Scientist: The target is U6 snRNA-associated Sm-like protein LSm3, with this sequence: MTEEKEAAPIVLGTTVEEPLDLIRLSLDERVYVKMRNDREIRGRLHAFDQHLNMVLAQAEETVTRVEMDEESFEQVYRQTKRNIPMVFVRGDCVILVSPPMRT

The starting binder is: PIAVKEAIVSGLSGSPVEDAKYAADSLISMLEQAKNLSEEQKQEVKSLDWGELLEAVIENLEEEGYLEITEENAEEIEEAIEEVEEAQNAQ

This is the structural model for those sequences.
């Protein structure tokens, strides 16, 4: 229950020599995956390979868009969330993988 | 399923059949790496229907217009699905 203070996110391109071993510790755990194009996915990590292609289960995808309200000149952030029972994530889209804080 | 389309599209550089085969090869690689896991972790990997996952990837490619299934490529696509299913069953 105190996992809120657990390890820092795994950032691709760090000095960790075997980042895949760290990701392997997250198997069957909920992970947060930050992807390109303002896309985030949270889900259980069922599998991954050496290219960080991943299969996530019970996933929630969040896509964030930034729109400008031309009348007010304010930036408006809009998010679309979707539940995906099972998703294949291609590794070249992945910026970082981290365990989320537990709720 | 948006996440599958996003993953495939961002890496596309060849024919759509090759993108389907890339996903199949990746899934097979994941299944082979599972042989090095504990029995508990192997059961989590086996709980997934990997053939159905590849079918969903292929359906997303079709829906986005990247893949047109023809008589000429249908055998390759079915073979890729069968390879994933066989790899899972060999676990």
């Amino acid at each position: 229950m105190t996992e809120e203070k657990e390890a820092a996110p795994i950032v691709l391109g760090t000095t960790v020599e075997e980042p895949l071993d760290l990701i392997r510790l997250s198997l069957d755990e909920r992970v947060y995956v930050k992807m390109r194009n303002d896309r985030e996915i949270r889900g259980r990590l069922h599998a991954f390979d050496q290219h960080l292609n991943m299969v996530l289960a019970q996933a929630e995808e969040t896509v964030t868009r930034v729109e400008m309200d031309e009348e007010s000149f304010e930036q408006v952030y809009r998010q679309t969330k979707r539940n995906i029972p099972m998703v294949f994530v291609r590794g070249d889209c992945v910026i970082l993988v981290s365990p989320p804080m537990r709720t | 399923p948006i996440a599958v389309k996003e993953a495939i599209v961002s890496g596309l550089s060849g024919s759509p059949v090759e993108d389907a085969k890339y996903a199949a090869d990746s899934l097979i690689s994941m299944l082979e790496q599972a042989k090095n896991l504990s029995e508990e972790q192997k059961q989590e990997v086996k709980s997934l229907d990997w053939g159905e996952l590849l079918e969903a990837v292929i359906e997303n490619l079709e829906e986005e217009g990247y893949l047109e299934i023809t008589e000429e490529n249908a055998e390759e696509i079915e073979e890729a699905i069968e390879e994933v299913e066989e790899a899972q069953n060999a676990q």

Colleague: Every structure and outcome here is predicted, and none rests on measured binding.

Scientist: Does predicted binding rise after the binder replacements P1F and S26H?

Colleague: No, it falls. Pro1 has no lasting contact with the target, but Ser26, in the binder's first helix, hydrogen-bonds to target Asp49 and Asn53 and lies against Phe88. Histidine may be too bulky there, though the variant cannot be placed reliably and the two effects cannot be separated. The starting design remains the incumbent, the best so far, on which the next step builds.

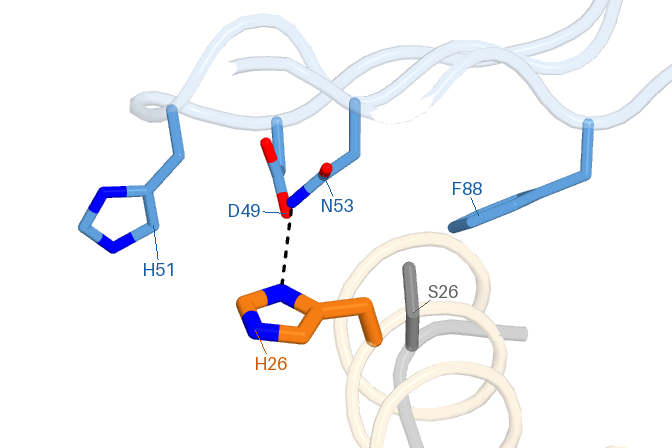
S26H beside target Asp49, His51, Asn53 and Phe88, with the old side chain gray, the new one orange and target residues blue. Here and below, any dashes link polar atoms that lie close in one sampled model; only those that persist from model to model count as bonds in the text.

Scientist: True or false: L27A would cost the binder some of its predicted binding.

Colleague: True, a great deal is lost. The binder's Leu27, also in the first helix, rests against target Phe88, and with alanine no dependable bound arrangement emerges. A lone methyl group probably leaves that aromatic ring poorly covered, and may also weaken the binder's own core.

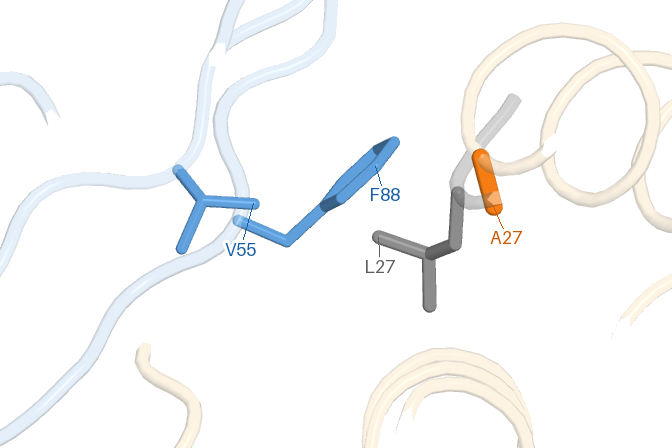
L27A in the binder, with target Val55 and Phe88.

Scientist: Gain, loss or no change from I2W with A7Q?

Colleague: A predicted loss. Binder Ile2 sits in a loop without a stable target partner, while Ala7, in the binder's strand, only grazes target Phe88. Both replacements add bulk, and glutamine might crowd the strand, but the variant's placement is uncertain and the contacts don't settle the cause.

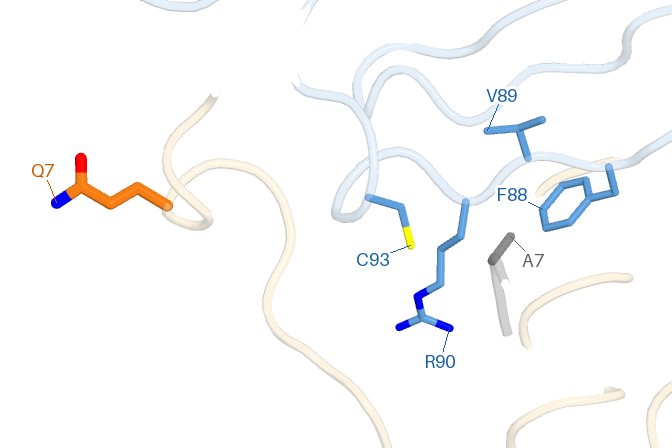
A7Q, with the variant overlaid on the earlier design's pose, near target Phe88, Val89, Arg90 and Cys93.

Scientist: Determine whether binding is expected to rise after L48I.

Colleague: No, it stays flat. Leu48, in a binder loop, nestles against target His46 and Met86, and isoleucine keeps both partners. The site seems to accept either branching pattern in a hydrophobic side chain of this size. The incumbent keeps leucine.

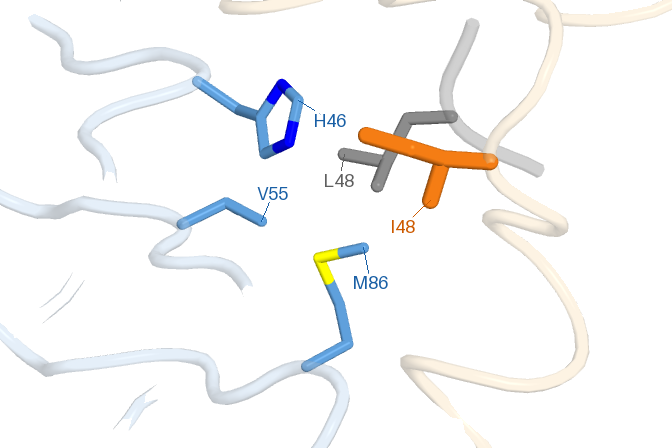
L48I alongside target His46, Val55 and Met86.

Scientist: True or false: W50V would cost some modelled binding.

Colleague: False; binding is retained, though without a gain to carry forward. Trp50, in the binder's third helix, covers target Ala47 and Val55. Valine loses those contacts, while binder Ser47 picks up a hydrogen bond to target His46, which may compensate.

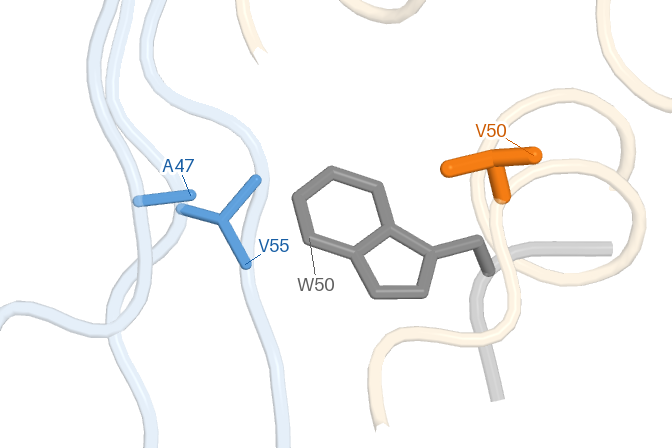
W50V with target Ala47 and Val55.

Scientist: Is it gain, loss or no change from I2E and Y22N together?

Colleague: A large predicted loss. Tyr22, in the binder's first helix, hydrogen-bonds to target Asn53 and leans on both Asn53 and Arg90, whereas Ile2 has no regular partner. The variant has no trustworthy placement. Asparagine lacks tyrosine's reach and broad ring, making it the likelier cause, but the new glutamate could contribute.

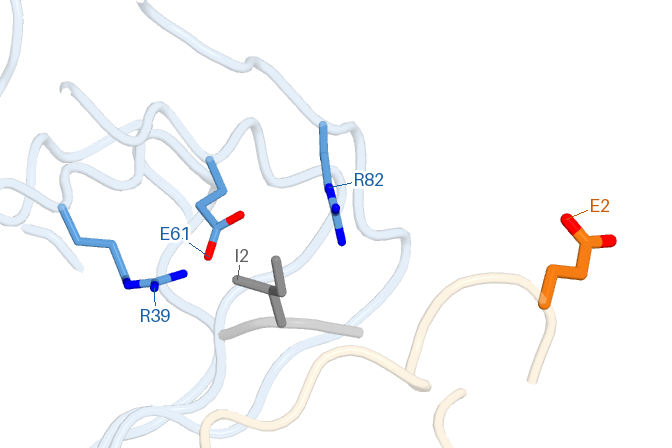
I2E, with the variant superimposed on the earlier design's pose, near target Arg39, Glu61 and Arg82.

Scientist: Does computed binding rise after M30S with V45N?

Colleague: No, it falls steeply, and the bound arrangement becomes uncertain. Met30 reaches from the binder's first helix to target Ala47, Phe48, Asn53, Met54 and Val55. Val45, in the second helix, merely brushes target His46. Small, polar serine would probably leave a hollow where methionine sits, although this step doesn't isolate it.

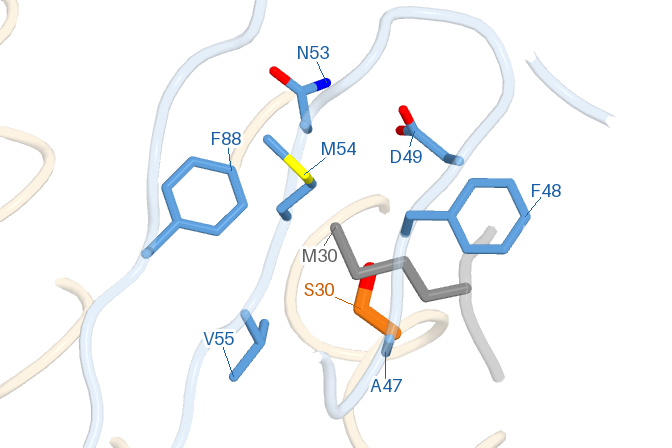
M30S among target Ala47, Phe48, Asn53, Met54 and Val55.

Scientist: True or false: S26T with Q33I would cost predicted binding.

Colleague: True, much is lost, and no clear binding position remains. Binder Ser26 and Gln33, both in the first helix, each meet target Asp49. Threonine keeps a hydroxyl, but its extra methyl may not fit. Both new residues also branch at the beta carbon, which helices tend to disfavor, so either could be responsible.

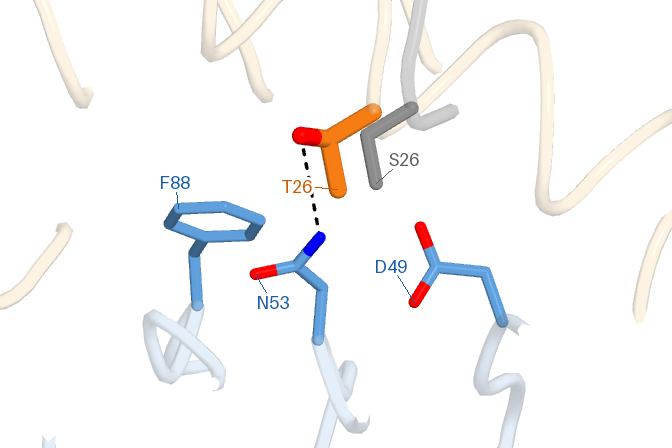
S26T next to target Asp49, Asn53 and Phe88.

Scientist: Gain, loss or no change from M30Y alone?

Colleague: A large computed loss, with no reliable placement. Methionine can bend to follow the target surface around Ala47 and Val55, and a rigid ring with a polar tip presumably cannot. Together with the serine variant, this suggests that binder position 30 needs a close match in both size and shape.

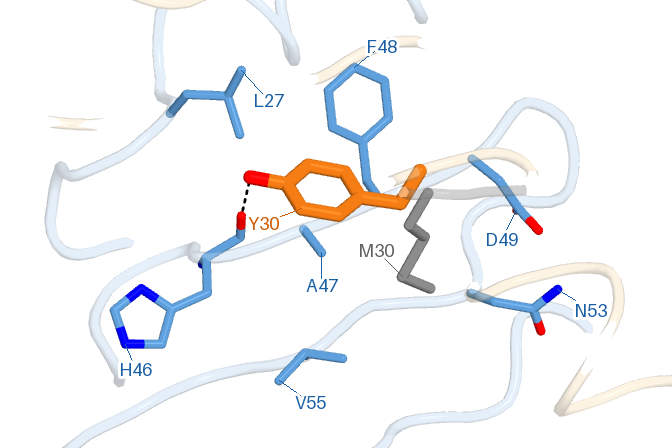
M30Y amid target Leu27, His46, Ala47, Phe48, Asn53 and Val55.

Scientist: Determine whether predicted binding rises after V9L with E44S.

Colleague: Yes, it rises, and both replacements enter the incumbent. Glu44, in the binder's second helix, puts a negative charge near target Asp28. Serine removes that charge and preserves the backbone hydrogen bond to target His46. Binder Gln33 also gains contact with target Phe48. Neither residue at strand position 9 holds a target contact at this stage, so relief of repulsion is the plausible explanation, but the gain belongs to the pair.

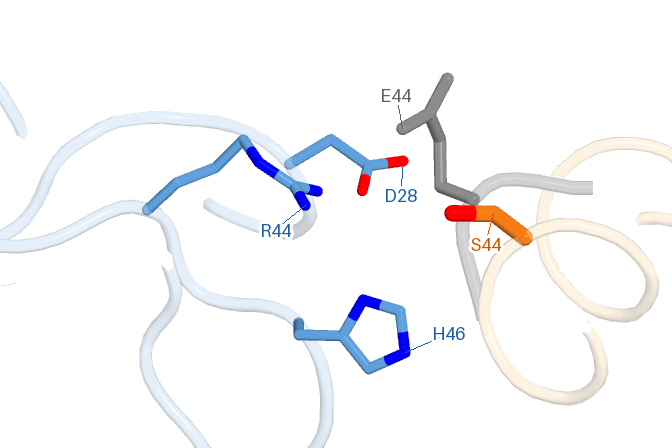
E44S with target Asp28, Arg44 and His46.

Scientist: True or false: L12Q would reduce the binding expected of this new incumbent.

Colleague: True, binding is lost. Leu12, in the loop after the binder's strand, skims target Arg90, and glutamine only skims Arg90 and Asp92. Farther away, binder Gln33 leaves target Phe48 and binder Leu37 leaves target Arg24. The effect may be indirect, since the local contacts explain little.

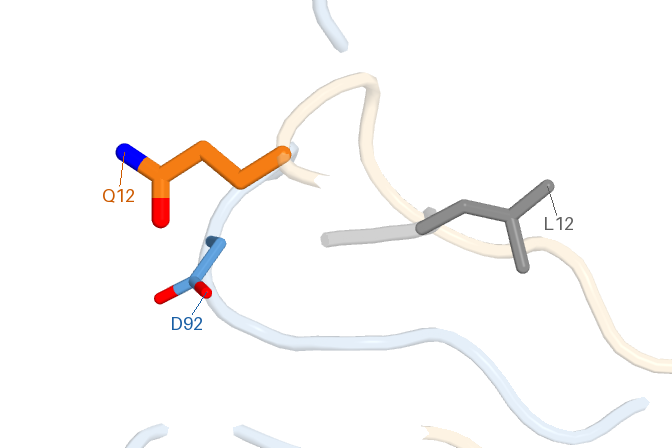
L12Q near target Asp92, with the old binder overlaid on the new pose.

Scientist: Gain, loss or no change from L9P?

Colleague: A large predicted loss. Neither residue engages the target consistently, yet the binder shifts. Its Ser29 loses contact with target Asp49, including a hydrogen bond, and its Met30 parts from target Phe88. Proline restricts the backbone and lacks an amide hydrogen, so it probably distorts the strand.

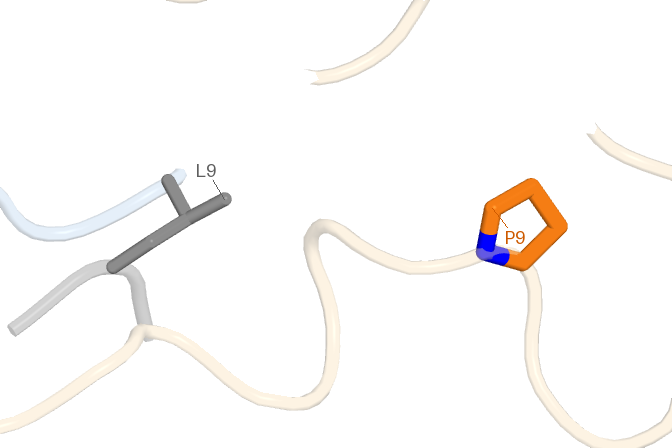
L9P, with the old binder overlaid on the new pose and no target residue near enough to draw.

Scientist: Does modelled binding rise after Q33M?

Colleague: No, it falls. Methionine touches target Phe48 and Asp49 just as glutamine does. However, binder Ser29 loses its hydrogen bond to Asp49, and binder Leu48 loses contact with target His46. Those losses may account for the decline, though how methionine causes them is unclear.

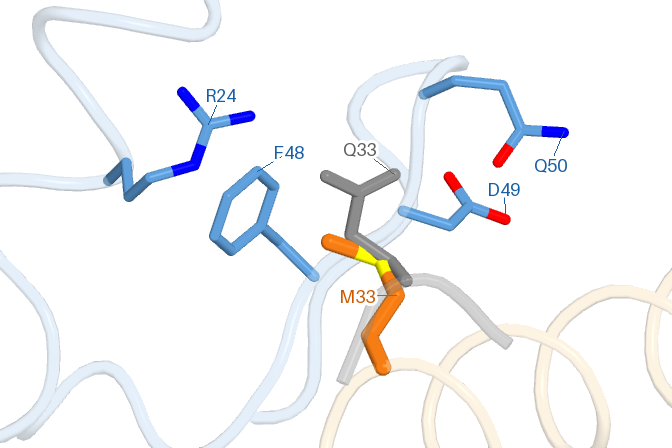
Q33M beside target Arg24, Phe48, Asp49 and Gln50.

Scientist: True or false: S10I would cost the binder some predicted binding.

Colleague: False; it gains binding, and Ile10 joins the incumbent. Ser10, in the binder's strand, makes only glancing contact with target Arg90 and Cys93. Isoleucine settles among target Met35, Arg39, Ile41 and Val87, and its backbone hydrogen-bonds to the backbones of Phe88 and Arg90. A strand-favoring side chain in a largely hydrophobic pocket probably secures that pairing. Elsewhere, binder Ser26 and Gln33 gain hydrogen bonds to target Asp49 and Gln50, respectively, and binder Trp50 reaches target His46. Binder Ser29 and Gln33 give up their respective contacts with target Asp49 and Phe48.

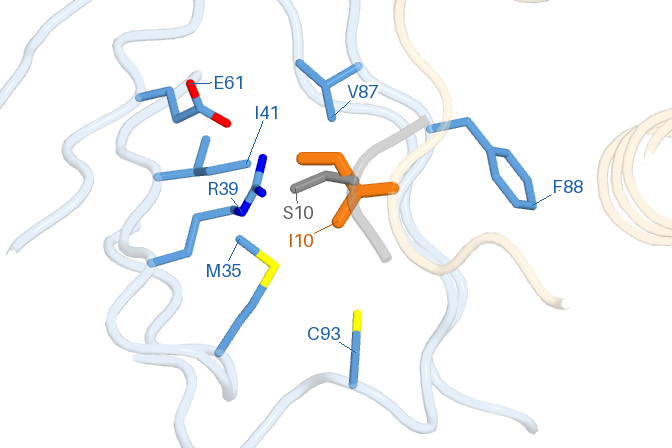
S10I among target Met35, Arg39, Ile41, Val87 and Phe88.

Scientist: Gain, loss or no change from L48N?

Colleague: A computed loss. Asparagine stays against target His46 and even hydrogen-bonds to it, but abandons Met86. Binder Val45 also loses its backbone hydrogen bond to His46. Since isoleucine is tolerated here, hydrophobic contact spanning both target residues seems worth more than the added polar bond.

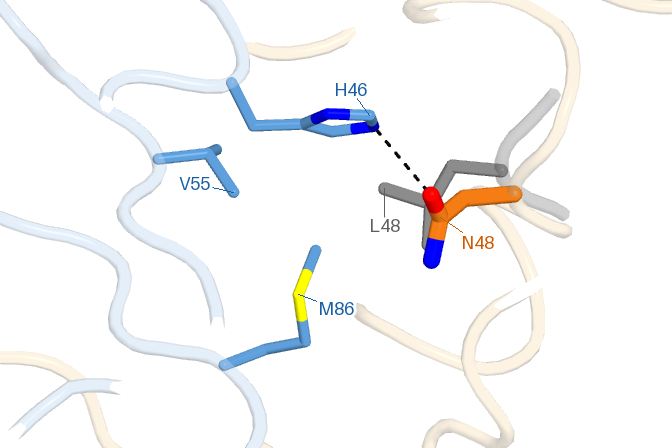
L48N with target His46, Val55 and Met86.

Scientist: Determine whether binding is predicted to rise after V57L.

Colleague: Yes, it rises, and the replacement is kept. Val57, in the binder's third helix, touches target Phe88 in the starting design but no longer does so consistently going into this step. Leucine makes that contact, probably because its extra carbon gives it the reach to meet the ring.

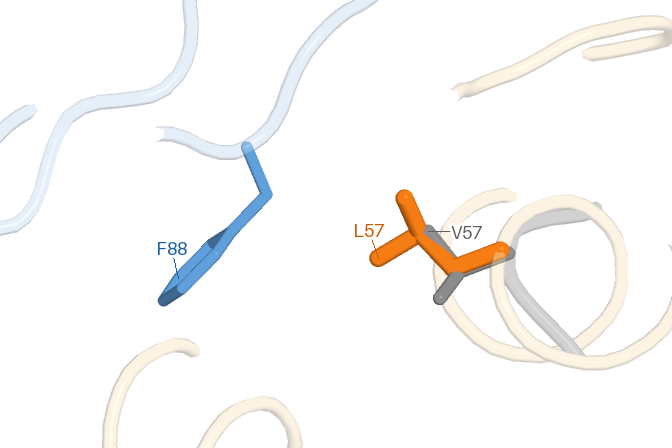
V57L next to target Phe88.

Scientist: True or false: S26L with W50Q would cost modelled binding.

Colleague: True, and the loss is large, leaving no credible bound arrangement. Leucine cannot supply serine's side-chain hydrogen bonds to target Asp49 and Asn53, and glutamine lacks tryptophan's broad face for target His46, Ala47 and Val55. The earlier tolerance of W50V points toward S26L, but glutamine is not valine and the incumbent has changed.

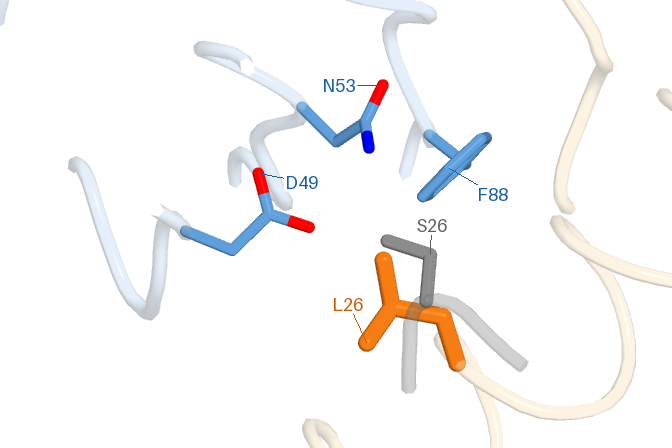
S26L beside target Asp49, Asn53 and Phe88.

Scientist: Gain, loss or no change from I8L with Q33G?

Colleague: Essentially no predicted change, so neither is adopted. In the binder's strand, Leu8 preserves isoleucine's contact with target Ile84 and its backbone pairing with Met86 and Phe88. Gly33 gives up target Asp49, while binder Leu53 gains target Met86. Gln33's side chain looks dispensable, unless the two replacements offset each other.

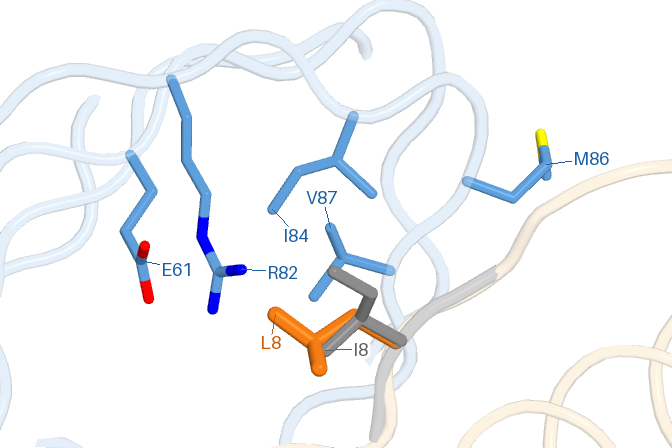
I8L near target Glu61, Arg82, Ile84, Met86 and Val87.

Scientist: Does predicted binding rise after S44V?

Colleague: No, it stays flat, and serine remains. Binder Ser44 by now hydrogen-bonds to target Asp28; valine simply rests against it and keeps the backbone bond to target His46. Binder Gln41 gains contacts with target Arg24 and Leu27, while binder Leu37 loses the latter, and binder Leu53 takes over from Val4 against target Met86. Serine and valine faring alike suggests that avoiding negative charge matters more here than the side-chain hydrogen bond.

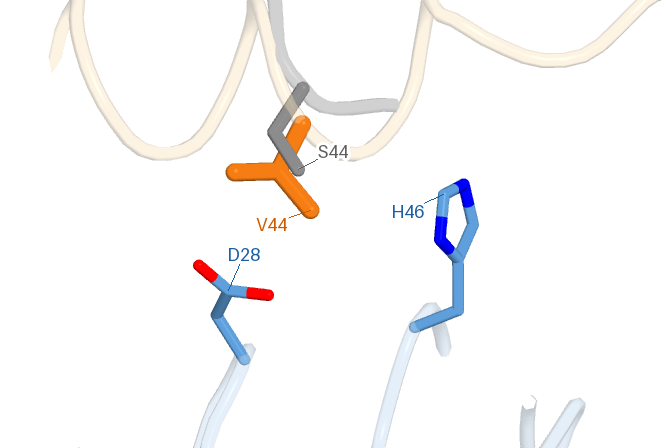
S44V with target Asp28 and His46.

Scientist: Which design ranks highest overall?

Colleague: The one carrying V9L, S10I, E44S and V57L. It is predicted to bind far better than the start, and its interface is modelled with confidence. Its sequence is: PIAVKEAILIGLSGSPVEDAKYAADSLISMLEQAKNLSEEQKQSVKSLDWGELLEALIENLEEEGYLEITEENAEEIEEAIEEVEEAQNAQ

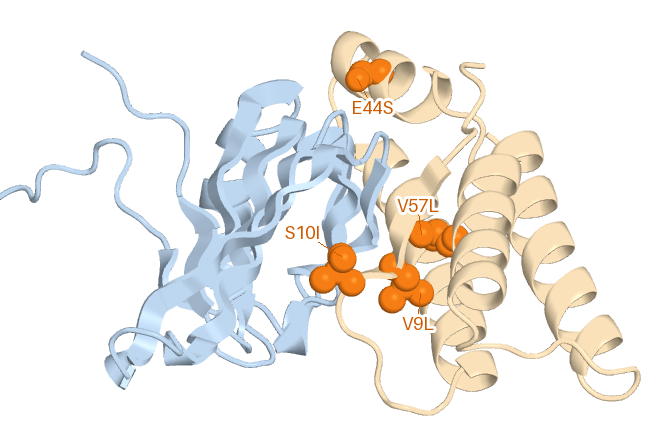
The whole final complex, with the target pale blue, the binder pale orange and the side chains from V9L, S10I, E44S and V57L as orange spheres.

Scientist: What does this target want from a binder?

Colleague: The predictions favor a binder strand whose positions 8 and 10 pair with the backbone of target Met86, Phe88 and Arg90. Isoleucine or leucine appears to serve at 8, and isoleucine at 10 fills the pocket by target Met35, Ile41 and Val87. They also favor hydrophobic cover around target Phe88, notably from binder Leu27 and Leu57, with flexible Met30 extending across to target Ala47 and Val55.

Binder Tyr22 and small Ser26 provide hydrogen bonds around target Asn53 and look worth keeping, though that evidence comes from paired replacements. Binder position 48 suits leucine or isoleucine, and position 44 an uncharged residue, while positions 33 and 50 tolerate some smaller side chains.

On the binder, the predictions argue against proline in the strand, alanine at 27, tyrosine at 30 and asparagine at 48. Less certainly, they disfavor extra bulk at 26, a small polar residue at 30, and a negative charge facing target Asp28.